# Substitutions in a minibinder against Burkholderia TonB

The target was the energy transducer TonB from Burkholderia.

Target sequence: MPSNTSQTQTQTQTQTQTQTQTQAAPAPATPRFVTHPECALVKPDYPPQSLRMGEHGTVLVELETDAGGSVVVARVVTGSGYPRLDAAAREAVLASRCASHVENGTQIAIRARAPITFNLDD

Starting binder sequence: GIDFRRIKGPIVAAELILVRVEGEWYAKVSFFIKLSSEELAFLIHLKYFRGTDRERAIRKGRRYFERTLREARRHGFRVAFIRIELN

This is the structural model for those sequences.
Amino acid sequence: MPSNTSQTQTQTQTQTQTQTQTQAAPAPATPRFVTHPECALVKPDYPPQSLRMGEHGTVLVELETDAGGSVVVARVVTGSGYPRLDAAAREAVLASRCASHVENGTQIAIRARAPITFNLDD
Amino acid sequence: GIDFRRIKGPIVAAELILVRVEGEWYAKVSFFIKLSSEELAFLIHLKYFRGTDRERAIRKGRRYFERTLREARRHGFRVAFIRIELN
Repeated sequence: MPSNTSQTQTQTQTQTQTQTQTQAAPAPATPRFVTHPECALVKPDYPPQSLRMGEHGTVLVELETDAGGSVVVARVVTGSGYPRLDAAAREAVLASRCASHVENGTQIAIRARAPITFNLDD
Repeated sequence: GIDFRRIKGPIVAAELILVRVEGEWYAKVSFFIKLSSEELAFLIHLKYFRGTDRERAIRKGRRYFERTLREARRHGFRVAFIRIELN
């Protein structure tokens, strides 16, 4: 039987390189849920009427990022009891960024929940 | 309060800002963690202090602000940015 061939090496590698070029992007990854994300929150606006009315509380907002950590989805999971606070929290989270989440050397999209608290000392 | 034992990163930024909202005075107190050399700043605390007048709002907010800064330093945090706007 012929020994391993140098000639096959050259032609095979050339054609293999052409055929083995990255063919398609991997299937879209489902965002991985992260319980303790590191996110930079844009300062929430305390709605003026909420300040006047003494409304306060915590809004639990679920967010999704892209692979680079930019928040692209935000929705209220548990409200504060005050729609204005809930809307302000969602807007702040949507404008926020999180630290890139890396698995196996690849940045991935994440899903997480962020509590946003509106504190007022009256 | 802030539980500094659960916070990552050694650098704190803090703001004390007087705002007037619909004729009422508030001192806004904000605390952040900076994530190393990145521009990201993680908001760890935001609190408003309403005063019956400008000086009372400032006094309430400043007292809280100064106490919280002392607590951060006691836990070994470096306070790298302090912004105070009381005009």

Every structure and effect on binding described here was predicted by computation, not measured.

## The binder's third strand and nearby loops

The binder substitution Ala41Lys left predicted affinity about the same. In this loop, alanine had only grazed target Ala40, and the longer lysine merely brushed target Cys39, Ala40 and Leu41. The extra reach produced no firm contact, and the starting design remained the parent sequence.

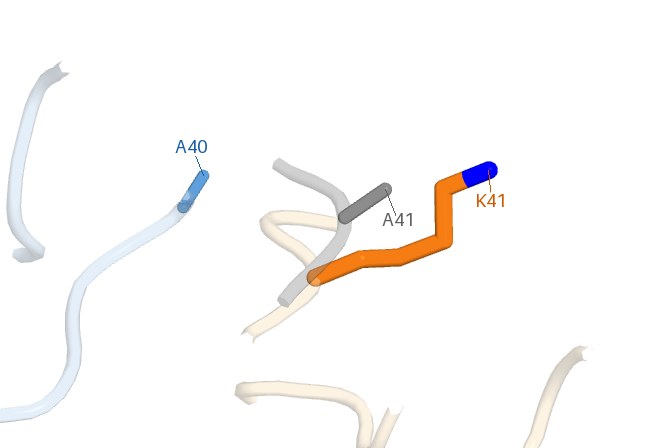
Ala41Lys near target Ala40, with the old side chain in gray, the new one in orange and the target in blue. Throughout, dashed lines are the polar contacts of just the one model drawn; the text counts only contacts that most of the models share.

Tyr48Thr caused a large predicted loss and was discarded. From the binder's third strand, tyrosine had rested against target Tyr46 and Leu51 while its backbone hydrogen-bonded to the backbone of target Asn119 and Asp121. The mutant could not be placed reliably on the target. Threonine generally suits strands, but was probably too small to replace the ring's packing.

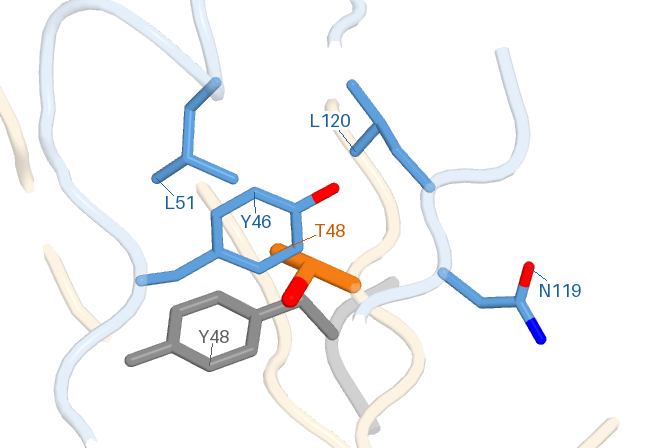
Tyr48Thr with target Tyr46, Leu51, Asn119 and Leu120.

The double mutant Lys8Glu and Tyr26Arg came out far behind in the prediction and was dropped. Binder Lys8, in a loop, had formed a salt bridge with target Glu38, and binder Tyr26, in the second strand, had lain against target Leu51 and Leu120. No dependable model of the complex emerged. Repulsion between glutamates or a charge placed beside the leucines could each have been responsible.

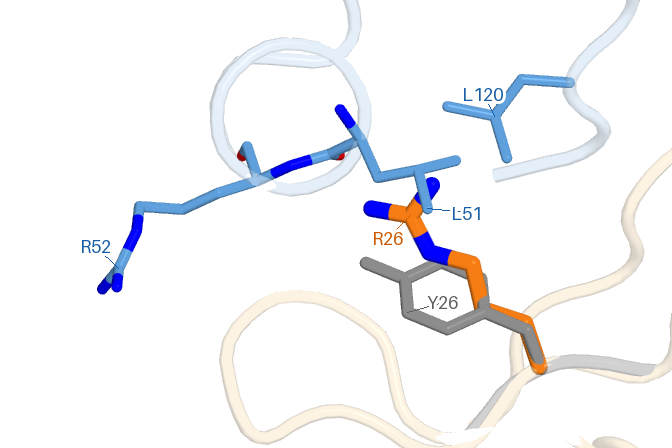
Tyr26Arg laid onto the parent's pose, with target Leu51, Arg52 and Leu120.

Ser36Arg together with Glu38Pro gave a large predicted gain, and this mutant became the parent sequence. Neither binder loop position had touched the target consistently before. Now Arg36 packed against target His36, Pro38 lightly touched target Thr35, and the binder shifted its seat.

Binder Phe32 gained packing against target Leu41, binder Ala41 met target Pro37, and binder Leu35 made a backbone hydrogen bond to target His36. In exchange, binder Phe42 left target Cys39, and binder Leu46 lost a backbone hydrogen bond to target Asn119. Arginine may have supplied contact surface while proline stiffened the loop, but their contributions could not be separated.

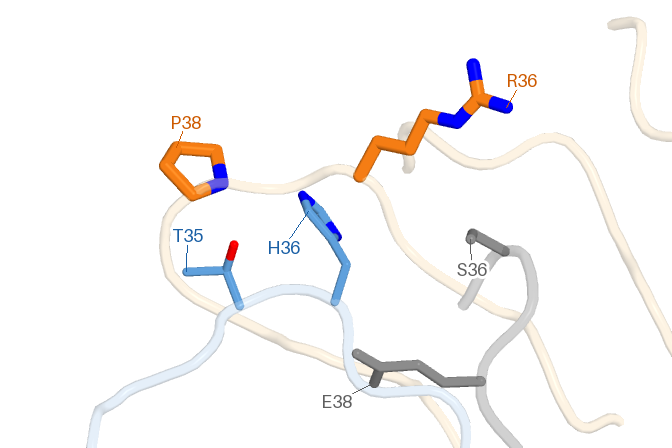
Ser36Arg and Glu38Pro near target Thr35 and His36, with the old binder laid onto the new pose.

## The binder's strands and the target's C-terminal end

With Pro10Ser, predicted affinity was higher, and the substitution joined Arg36 and Pro38 in the parent sequence. Neither residue at this first-strand position made a lasting contact with the target. Elsewhere, binder Phe42 regained target Cys39 and left target Ala114, while binder Leu35 lost its bond to target His36. These contacts did not clearly explain the gain. Proline lacks a backbone amide hydrogen and fits poorly in strands, so removing it may have helped the binder's own sheet.

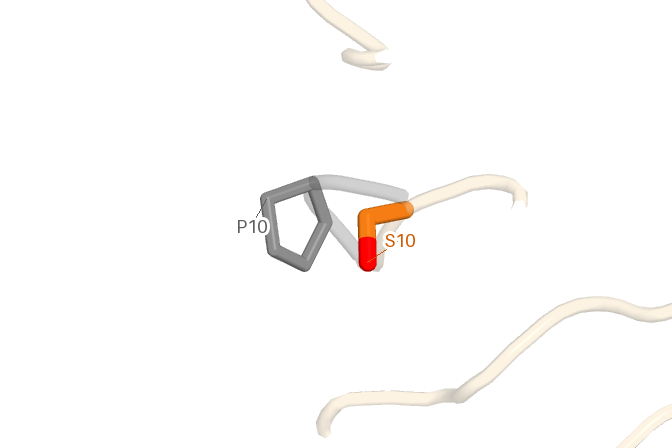
Pro10Ser, with no target residue close enough to be drawn.

Combining Leu46Arg with Tyr48Phe was predicted to be severely damaging, and neither was kept. Binder Leu46 had packed against target Pro44 and paired its backbone with target Thr117 and Asn119, while binder Tyr48 had covered target Tyr46 and Leu51. The mutant had no trustworthy bound arrangement. A charge at a nonpolar contact was a plausible cause, though loss of the tyrosine hydroxyl could also have mattered.

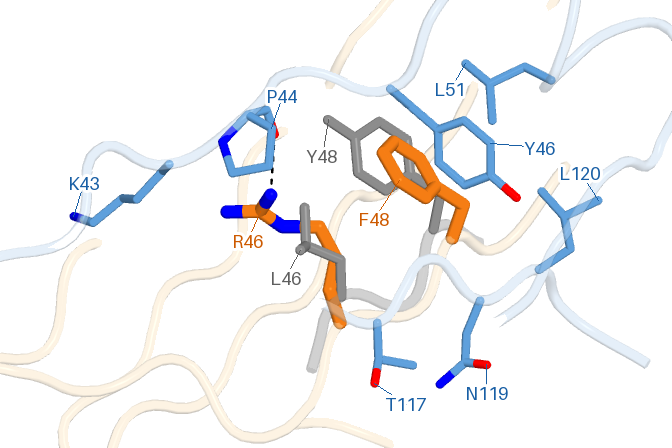
Leu46Arg and Tyr48Phe among target residues including Pro44, Tyr46, Leu51, Thr117 and Asn119.

Phe49Tyr was predicted to be tolerated, with no advantage over the parent sequence. Both rings lay against target Asp121 from the third strand, so the added hydroxyl appeared to contribute little. Phenylalanine stayed.

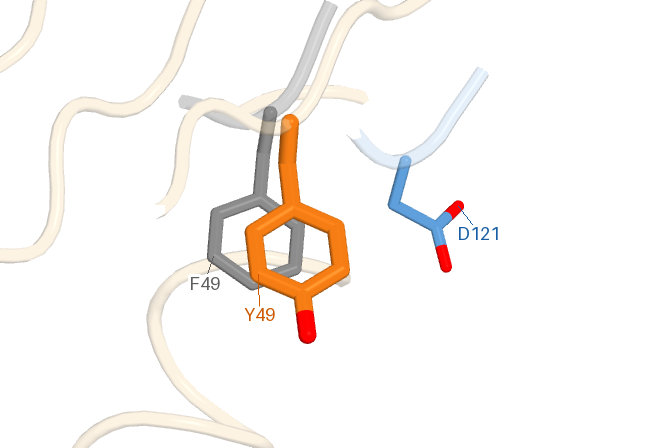
Phe49Tyr beside target Asp121.

The pair Glu39Leu and Lys60Arg came out level in the prediction and was not adopted. Binder Glu39 had skimmed target Phe33 and Arg113, whereas leucine settled against that phenylalanine. In the binder's helix, Arg60 preserved lysine's salt bridge to target Asp121 and its hydrogen bond to the backbone of target Asp122. Binder Arg60 and Lys47 both added packing against target Asp121, without a net predicted benefit.

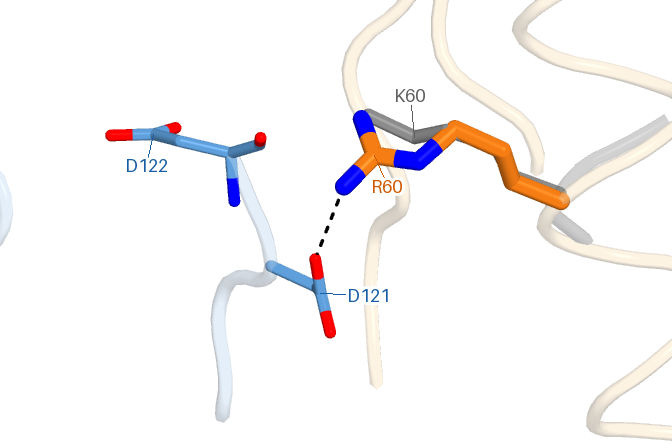
Lys60Arg with target Asp121 and Asp122.

## Along the target's loop, helix and acidic tail

Glu22Tyr with Phe32Lys brought neither a predicted gain nor a loss, so the parent sequence stood. Binder Tyr22 kept the packing against target Pro48 and replaced glutamate's salt bridge to target Arg52 with packing. Binder Lys32 hydrogen-bonded to the backbone of target Leu41, the residue on which phenylalanine had rested. Hydrogen bonds also appeared from binder His45 and Leu46 to target Thr117 and Asn119, respectively, while binder Tyr26 left target Leu120. These exchanges may have balanced out.

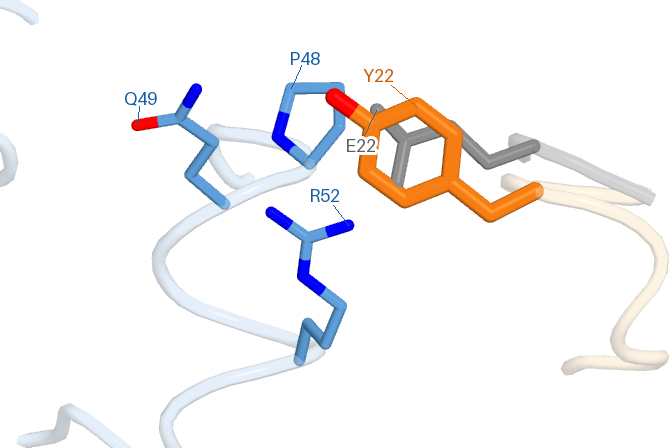
Glu22Tyr with target Pro48, Gln49 and Arg52.

Predicted affinity was essentially unchanged by Ala13Gln, which was not retained. Alanine in the first strand had made no consistent target contact, and glutamine reached far enough to hydrogen-bond with target Lys43. Such a bond competes with water, which may be why it added so little.

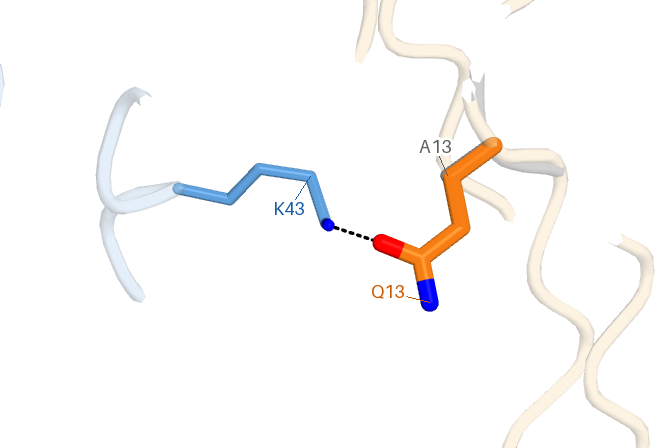
Ala13Gln beside target Lys43.

The mutant carrying Phe42Leu and Phe49Met was disfavored by the calculation and set aside. Binder Phe42 had spanned target Pro37, Cys39 and Leu41, of which leucine held only Leu41. Binder Met49 barely reached target Asp121, where the ring had packed. Among the wider changes, binder Phe32 moved from target Leu41 to Lys43, binder Lys34 traded its salt bridge with target Glu38 for a bond to the backbone of target Pro37, and binder Lys28 approached the like charge of target Lys43. Reduced aromatic packing at either substituted position could have explained the result.

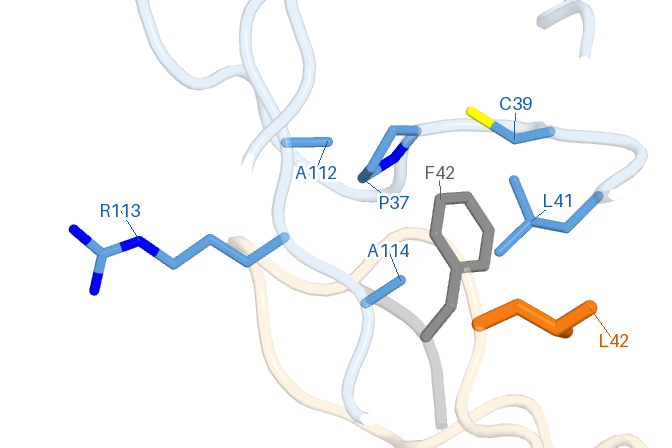
Phe42Leu among target residues including Pro37, Cys39 and Leu41.

Arg50Met finished about even with the parent sequence in the prediction and was not carried forward. Binder Arg50 had paired its backbone with target Asp121 and made both packing and a salt bridge with target Asp122, whereas methionine only grazed Asp121. Binder Lys47 picked up target Leu120 as binder Tyr26 lost it, and binder Lys60 packed against target Asp121. The salt bridge at the chain's end seemed dispensable, or else these adjustments made up for it.

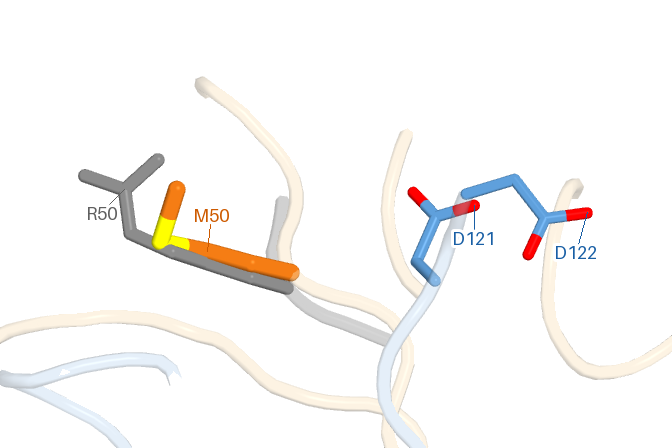
Arg50Met with target Asp121 and Asp122.

Together, Phe32Asp and Lys60Tyr were predicted to be neutral, leaving the parent sequence in place. Binder Asp32 made only glancing contact with target Leu41 and Lys43, in place of the ring's packing on Leu41. Binder Tyr60 gave up lysine's links to target Asp121 and Asp122. The third strand may have compensated, since binder His45 and Leu46 gained hydrogen bonds to target Thr117 and Asn119, and binder Lys47 packed against target Asp121.

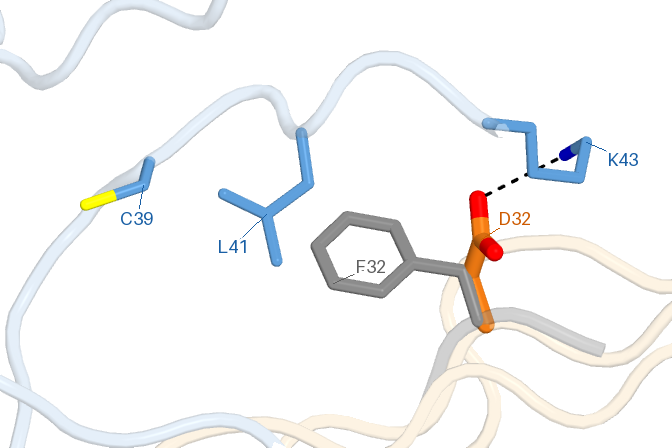
Phe32Asp with target Cys39, Leu41 and Lys43.

## The target helix at Pro48 and Arg52

The calculation neither favored nor disfavored Glu22Met, and glutamate was kept. Like tyrosine at this binder loop position, methionine lay against target Pro48 and Arg52. Nonpolar contact apparently served about as well as the salt bridge to that arginine.

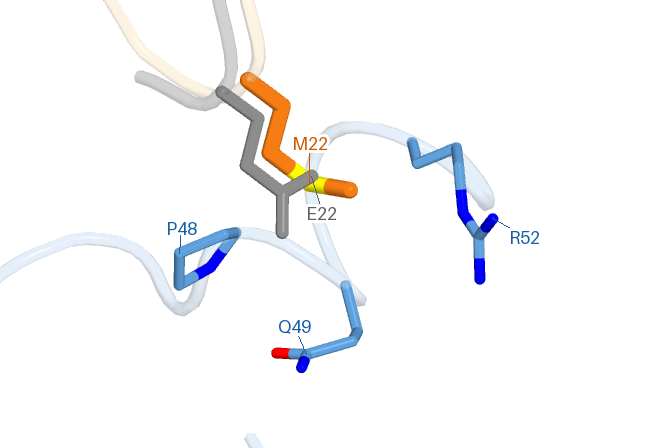
Glu22Met beside target Pro48, Gln49 and Arg52.

Glu22Arg made no appreciable difference to predicted affinity and was not adopted. Arginine still rested on target Pro48 but lost the salt bridge to target Arg52, while binder Phe42 gained a backbone pairing with target Arg113. Tolerance of a full charge reversal suggested that this salt bridge contributed little.

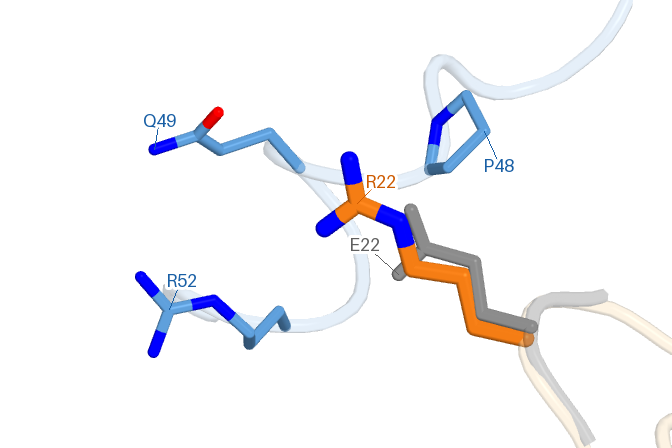
Glu22Arg near target Pro48, Gln49 and Arg52.

## The target loop from Pro37 to Pro44

Phe42Tyr was predicted to be tolerated but no better, so the parent sequence was unchanged. Tyrosine kept the packing against target Cys39 and Leu41, lost that against target Pro37, and hydrogen-bonded to the backbone of target Cys39. Either aromatic ring seemed to suit this site.

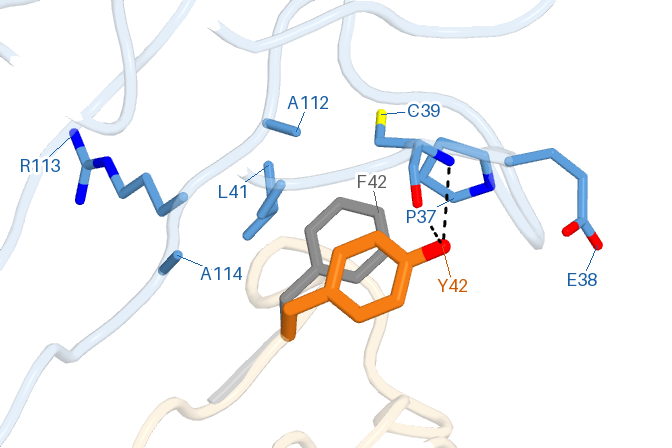
Phe42Tyr among target residues including Pro37, Glu38, Cys39 and Leu41.

Ser30Ala combined with Leu46Lys gave far lower predicted affinity and was rejected. Binder Ser30 had packed against target Lys43, and binder Leu46 against target Pro44. The mutant's position on the target could not be modelled with confidence. Both mutants with a positive charge at binder position 46 fared very badly, perhaps because it replaced a nonpolar contact close to target Lys43. Each carried a second substitution, however, so the cause was not isolated.

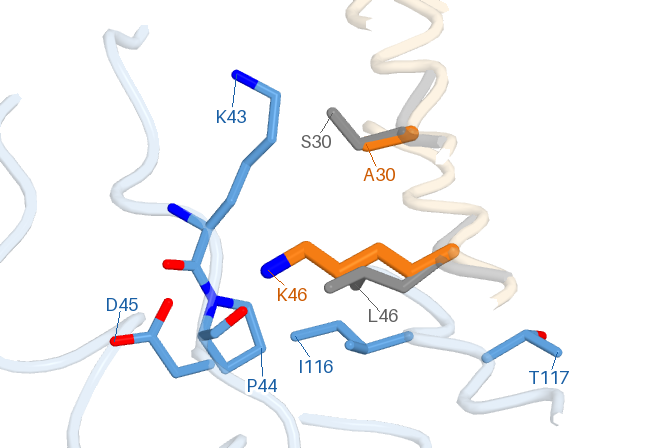
Ser30Ala and Leu46Lys laid onto the parent's pose, with target Lys43, Pro44, Asp45, Ile116 and Thr117.

## The interface as a whole

The best design carried Pro10Ser, Ser36Arg and Glu38Pro. It came out far ahead of the starting design in the prediction, and its interface was modelled with confidence.

Final binder sequence: GIDFRRIKGSIVAAELILVRVEGEWYAKVSFFIKLRSPELAFLIHLKYFRGTDRERAIRKGRRYFERTLREARRHGFRVAFIRIELN

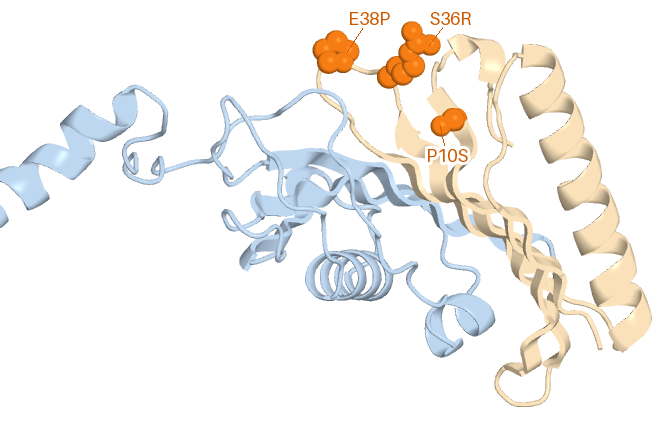
The whole final complex, with the target in pale blue, the binder in pale orange and the side chains that differ from the start as orange spheres.

The predictions favored a binder whose third strand paired with the target's backbone from Pro115 to Asp121, through binder Ile44, Leu46, Tyr48 and Arg50. Along that strand, the favored design had an aromatic ring at position 42 against target Cys39 and Leu41, nonpolar side chains at 44 and 46 against target Leu41, Ile116 and Pro44, and tyrosine at 48 against target Tyr46 and Leu51. Either phenylalanine or tyrosine served at binder position 49. Binder Val21 and Tyr26 also covered target Leu51, although Val21, like Ile44, was never varied.

The predicted gains came from outside this strand, with serine replacing proline at binder position 10 and with Arg36 and Pro38 as a pair. Binder positions 22, 32, 50 and 60 accepted quite different side chains, and added hydrogen bonds brought little. The calculation argued most directly against shrinking binder Tyr48 to threonine. On the less certain evidence of double mutants, it also disfavored a positive charge at binder position 46, Lys8Glu combined with Tyr26Arg, and removing the rings at binder positions 42 and 49 together.